Reading a minibinder against the RCK domain of GSU1016

The surface our binder covers is a stretch of beta strands, bordered by loops and a short helical region, with a mixture of aromatic, small and charged side chains. It belongs to the C-terminal RCK domain of GSU1016, an uncharacterized transporter from Geobacter sulfurreducens.

Here is the target: VSEEEITVDRSEYDYRRIFVSNPRVAGRQLGELNLFENYGATVTRVRRGDDDFLPHDDMVLELGDRVRVVTHRDHMAEVTAFFGD

And here is the starting design, a helical minibinder of 68 residues: SQRARLQARRLVMELLAQADKAREEGKISEAEAIRRIGAVLEVAKVFDDAGTFSRKEMIRQVEEKLRQ

Modelled complex:
Amino acid sequence: VSEEEITVDRSEYDYRRIFVSNPRVAGRQLGELNLFENYGATVTRVRRGDDDFLPHDDMVLELGDRVRVVTHRDHMAEVTAFFGD
Amino acid sequence: SQRARLQARRLVMELLAQADKAREEGKISEAEAIRRIGAVLEVAKVFDDAGTFSRKEMIRQVEEKLRQ
Repeated sequence: VSEEEITVDRSEYDYRRIFVSNPRVAGRQLGELNLFENYGATVTRVRRGDDDFLPHDDMVLELGDRVRVVTHRDHMAEVTAFFGD
Repeated sequence: SQRARLQARRLVMELLAQADKAREEGKISEAEAIRRIGAVLEVAKVFDDAGTFSRKEMIRQVEEKLRQ
């Protein structure tokens, strides 16, 4: 089941699972990225290898992490580009 | 208002992560998880527009919206 294909009838919001491939994002704390302020985006899950983590502001992202992101449909492309996926 | 915005963002993250976890565990459907996400984000916008924050009140409004 692809989580990237989750949609809701009449919803303006989408889920996407995004690979952290941008080295300017890696090594930064999730809270310092200002995703909600800049894109209205929220990370709901971080997967690292076989482990899933509930996100929190002090969590440091690493290259190869997969983040699950919810945002308004109009902003999803920008968020995807931000993470480098 | 900056402090209120930060506090609201943290609660949004918490509530959305809870919905995603419930979906992953099979406790709610994918459609229900997305409905909850929409409710949380709509209520969050109300608090952002007002420039205020109350954890109890935000949760109450989300629950009320989900009853509709």

Every structure and every effect we discuss is computed by a model of the interface, not measured. Each mutant carries substitutions in the binder and is compared with the best design so far, which we call the template.

1. After we change glutamate 24 to tryptophan, the predicted affinity for the target is lower. The position lies in the binder's first helix. Neither design settles into a reliable placement on the target, so we have no contacts to explain the drop. The starting design remains the template.

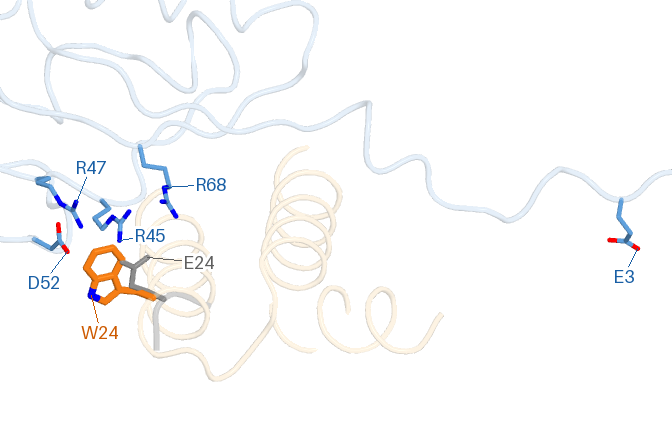
Glutamate 24 to tryptophan, with the old side chain in gray, the new one in orange, and target residues including Arg45, Asp52 and Arg68 in blue. These views use one predicted model apiece and draw its polar contacts as dashes; some don't hold up in repeat predictions, and the text doesn't count them.

2. With aspartate 20 to alanine and lysine 21 to glutamine, the modelled interface is likely about as good as the template's. Two neighboring charges leave the first helix, but the binder's position is still too uncertain to interpret. We keep neither substitution.

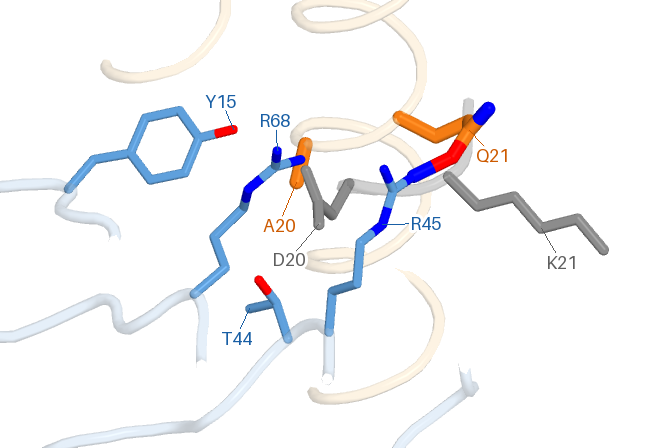
Aspartate 20 to alanine and lysine 21 to glutamine, with target Tyr15, Thr44, Arg45 and Arg68.

3. In terms of predicted binding, the combination of alanine 17 to tyrosine, aspartate 20 to proline and isoleucine 37 to tyrosine is a step backward. Proline may disturb the first helix, and the tyrosines add bulk to the first and second. Without a trustworthy complex, though, we cannot assign a cause.

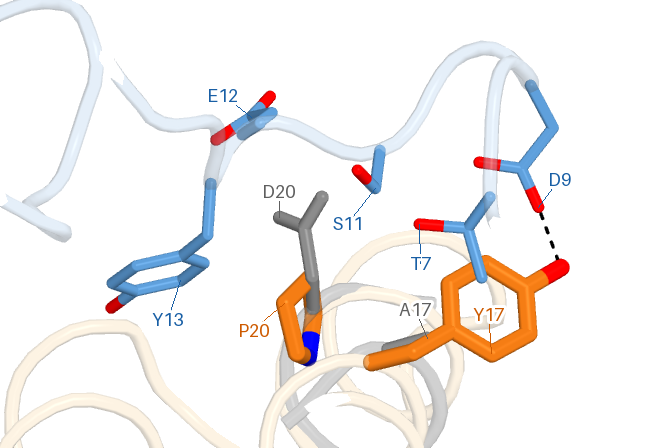
Aspartate 20 to proline and alanine 17 to tyrosine, with the old binder laid onto the new pose, beside target Asp9, Glu12 and Tyr13.

4. After valine 12 to alanine, isoleucine 37 to methionine and aspartate 48 to tyrosine, the predicted affinity is far higher. Now the binder has a well-defined seat. On its second helix, Met37 rests against target Val70, while Tyr48 lies against target Phe36 and Glu37 and hydrogen bonds to that glutamate. Ala12, on the first helix, makes no consistent contact. The new packing plausibly anchors the binder, although this mutant cannot divide the credit. All three substitutions enter the template.

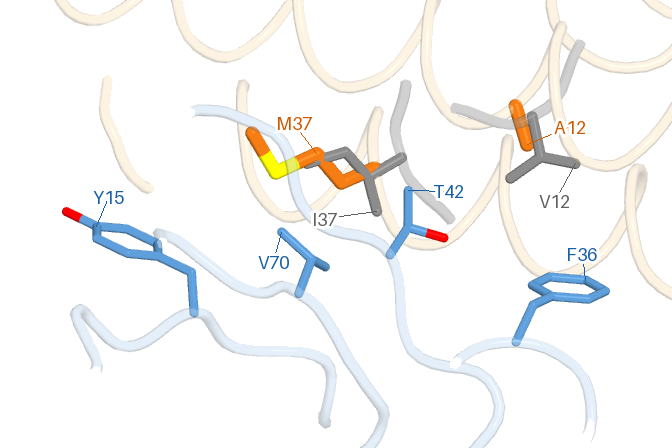
Isoleucine 37 to methionine and valine 12 to alanine, with target Tyr15, Phe36, Thr42 and Val70.

5. For tyrosine 48 to serine, the modelled interface is likely far worse than the template's. Serine only grazes target Phe36, and both the packing and the hydrogen bond with target Glu37 disappear. Binder Arg9 also loses its salt bridge to that glutamate. Since this is a single substitution, we can infer that a hydroxyl is not enough here: the ring probably supplies both surface and reach.

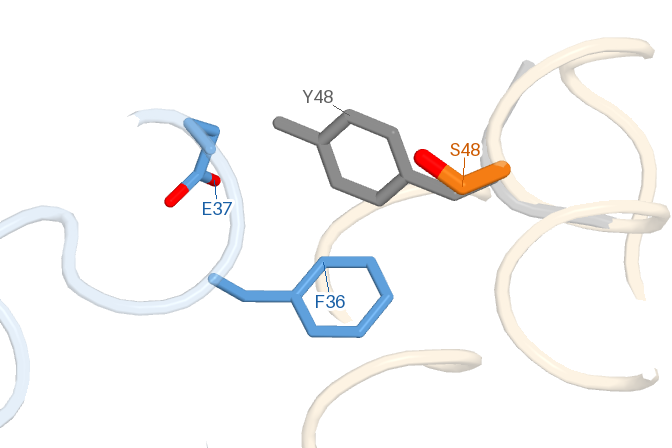
Tyrosine 48 to serine, beside target Phe36 and Glu37.

6. For predicted binding, tyrosine 48 to lysine, lysine 65 to tryptophan and glutamine 68 to tyrosine together make a large step backward. Lys48 still leans on target Phe36 but, despite its positive charge, does not engage target Glu37. Binder positions 65 and 68, in the third helix and the tail, have no stable contact before or after. Losing Tyr48 is the likeliest cause, given the previous mutant, and the template keeps it.

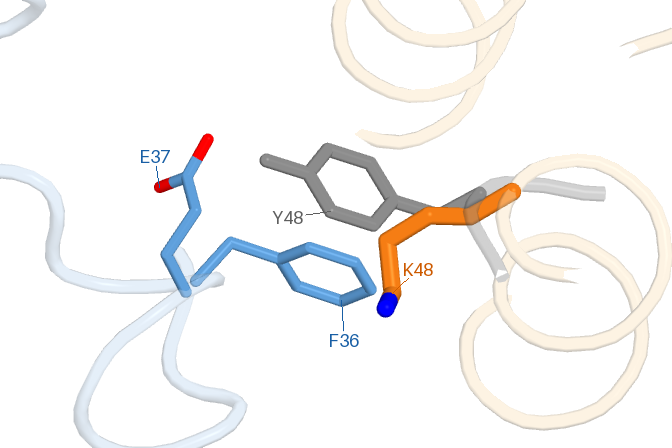
Tyrosine 48 to lysine, beside target Phe36 and Glu37.

7. After alanine 17 to serine and aspartate 20 to alanine, the expected affinity is lower. Binder Ala17 only brushes target Thr44 and Leu54, whereas Ser17 hydrogen bonds to the backbone of that threonine. One helical turn away, Asp20 sits against the same threonine and forms salt bridges with target Arg45 and Arg68; alanine exchanges all this for contact with target Tyr15. The lost charge pairs may outweigh the new hydrogen bond. The template stands.

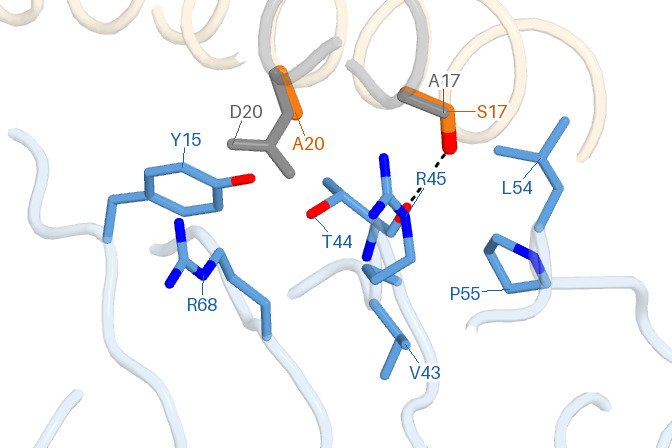
Aspartate 20 to alanine and alanine 17 to serine, with target Tyr15, Thr44, Arg45 and Arg68.

8. With alanine 17 to serine alone, the modelled interface is likely slightly better than the template's. The hydrogen bond to the backbone of target Thr44 appears again, and binder Asp20 gains its own hydrogen bond to that residue. A small hydroxyl seems to suit this exposed edge of backbone. The comparison also points to Ala20 as the liability in the previous mutant. We carry Ser17 forward.

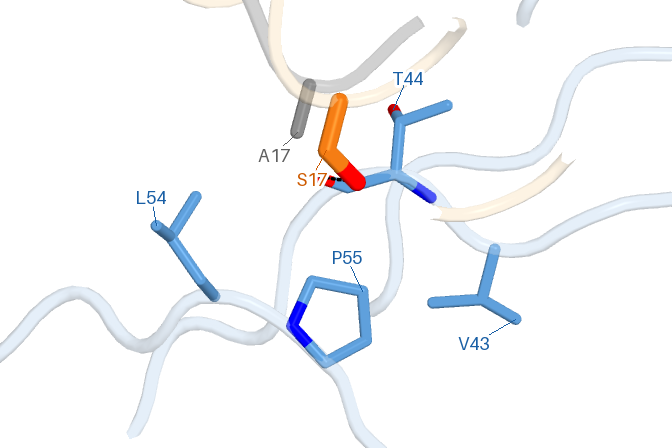
Alanine 17 to serine, with target Val43, Thr44, Leu54 and Pro55.

9. In terms of predicted binding, arginine 9 to tyrosine, methionine 13 to isoleucine and isoleucine 34 to valine amount to a major setback. On the first helix, Tyr9 keeps contact with target Phe36 but cannot replace arginine's salt bridges to target Glu37 and Asp57. Ile13 still meets target Thr42 and Pro55, but no longer His56. On the second helix, Val34 touches target Tyr13 as well as Tyr15. The missing positive charge is a reasonable suspect, though it is not tested alone.

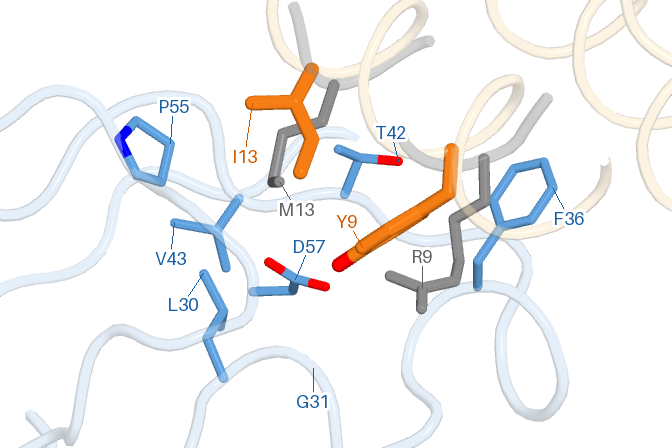
Methionine 13 to isoleucine and arginine 9 to tyrosine, with target Phe36, Thr42, Pro55 and Asp57.

10. After arginine 35 to serine and methionine 37 to leucine, both in the second helix, the computed affinity is lower. Position 35 gives up only a glancing contact with target Asp9. Leu37 keeps target Val70 and adds Tyr13, Asp14 and Tyr15, so local packing does not explain the decline. Elsewhere, binder Arg9 loses its salt bridge to target Glu37, and binder Glu30 its hydrogen bond to target Tyr15, which may matter more.

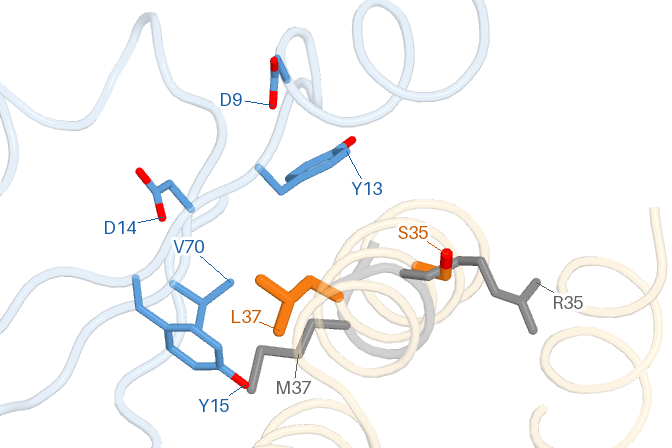
Methionine 37 to leucine and arginine 35 to serine, with target Asp9, Tyr13, Tyr15 and Val70.

11. For glutamate 30 to lysine with methionine 37 to leucine, the modelled interface is likely worse than the template's. Lys30, in the second helix, stays against target Tyr15 but lacks glutamate's hydrogen bond, and binder Ile34 slips off that ring. Leu37 still meets target Val70. Both leucine-bearing mutants lose the bridge from binder Arg9 to target Glu37, which hints that methionine seats the binder better, but neither isolates the leucine. We keep the template.

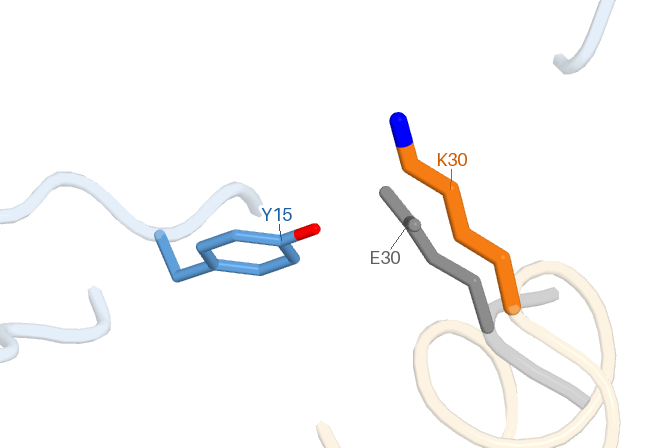
Glutamate 30 to lysine, beside target Tyr15.

12. For predicted binding, leucine 16 to alanine with glutamate 24 to aspartate is a large improvement over the template. Binder Glu24 pairs with target Arg45 but also sits near the like charge of target Asp52. The shorter Asp24 avoids that neighbor and bridges to both Arg45 and Arg68 of the target. Meanwhile, Leu16's packing against target Thr42 gives way to alanine's light touch on Thr42 and Thr44, and binder Arg9 gains a hydrogen bond to the backbone of target Gly31. Better charge pairing and less bulk may both help the first helix settle. Both substitutions enter the template.

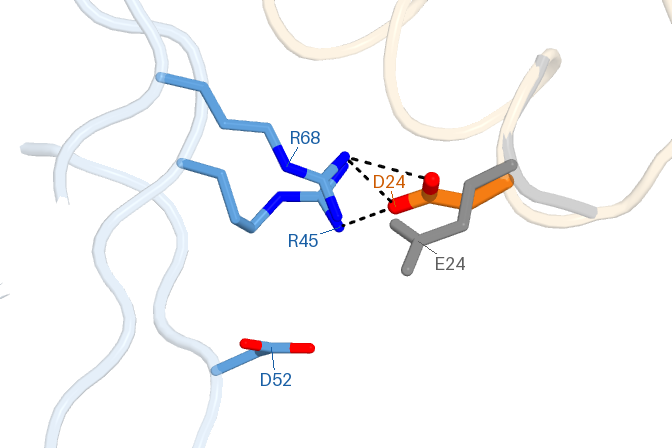
Glutamate 24 to aspartate, with target Arg45, Asp52 and Arg68.

13. After aspartate 20 to alanine, lysine 21 to glutamine and isoleucine 34 to leucine, the predicted affinity is about the same. Position 20 loses its salt bridge to target Arg68, both it and binder Ser17 lose hydrogen bonds to target Thr44, and position 21 drops a faint contact with target Arg45. In return, Leu34 trades target Tyr13 for Asp14, keeps Tyr15, and makes a backbone hydrogen bond to target Ser11, while binder Glu30 pairs with target Arg10. Gains on the second helix may offset losses on the first. The template is unchanged.

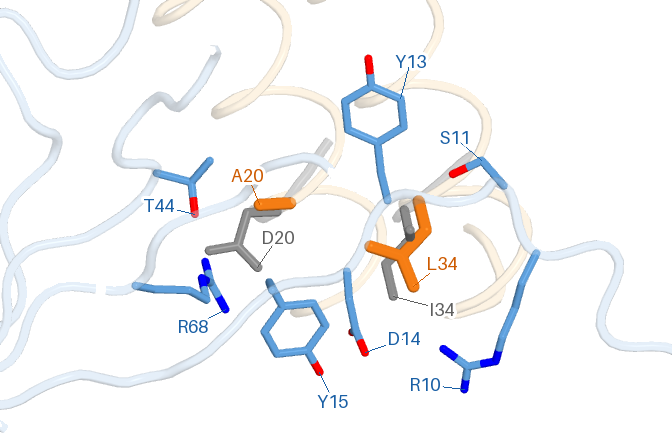
Isoleucine 34 to leucine and aspartate 20 to alanine, with target Ser11, Asp14, Tyr15, Thr44 and Arg68.

14. With arginine 9 to phenylalanine and alanine 16 to tyrosine, the modelled interface is likely far worse than the template's. In the template, Arg9 ties together target Gly31, Phe36, Glu37 and Asp57, and Ala16 skims target Thr42 and Thr44. The mutant cannot be placed reliably at all. Phenylalanine cannot form arginine's polar bonds, and tyrosine may crowd the threonines, but we cannot separate these possibilities.

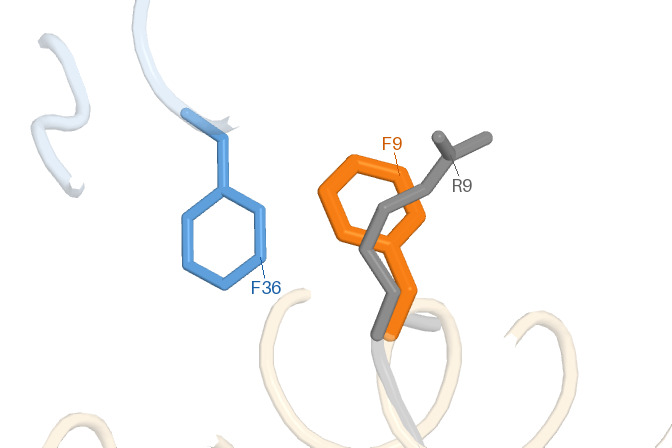
Arginine 9 to phenylalanine, with the old binder laid onto the new pose, beside target Phe36.

The best design of the series is therefore mutant 12, which is predicted to bind far better than the start and has a confidently modelled interface. It carries Ala12, Ala16, Ser17, Asp24, Met37 and Tyr48.

Here is its sequence: SQRARLQARRLAMELASQADKARDEGKISEAEAIRRMGAVLEVAKVFYDAGTFSRKEMIRQVEEKLRQ

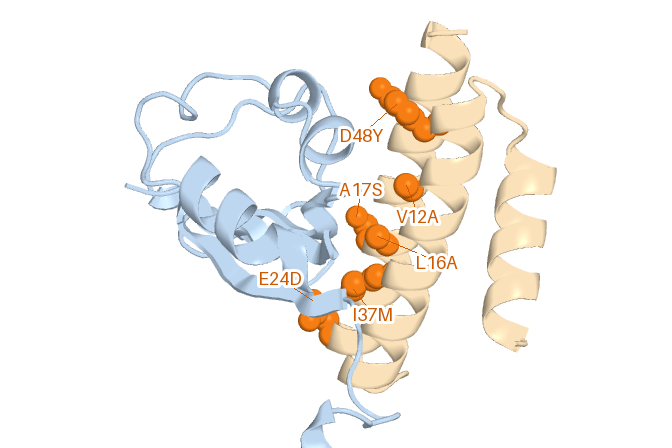
The whole final complex, with the target in pale blue, the binder in pale orange, and the side chains that differ from the start as orange spheres.

So what does this target want from a binder? On the first helix, the predictions favor matched charges: arginine at 9 for target Glu37 and Asp57, and aspartates at 20 and 24 for the patch formed by target Arg45 and Arg68. Between them, they favor methionine at 13 against target Pro55 and His56, probably a small residue at 16, and, slightly, serine at 17 for the backbone of target Thr44.

On the second helix, they favor packing. The clearest case is tyrosine at 48, against target Phe36 and Glu37. Binder Ile34, Met37 and Leu41 offer nonpolar side chains to the surface around target Tyr13, Tyr15 and Val70, although position 41 is never varied.

The predictions argue against serine or lysine at 48 and, less certainly because other substitutions accompany them, against aromatic rings at 9 and leucine at 37. They also disfavor removing Asp20 from a well-seated binder, unless new contacts elsewhere make up the loss.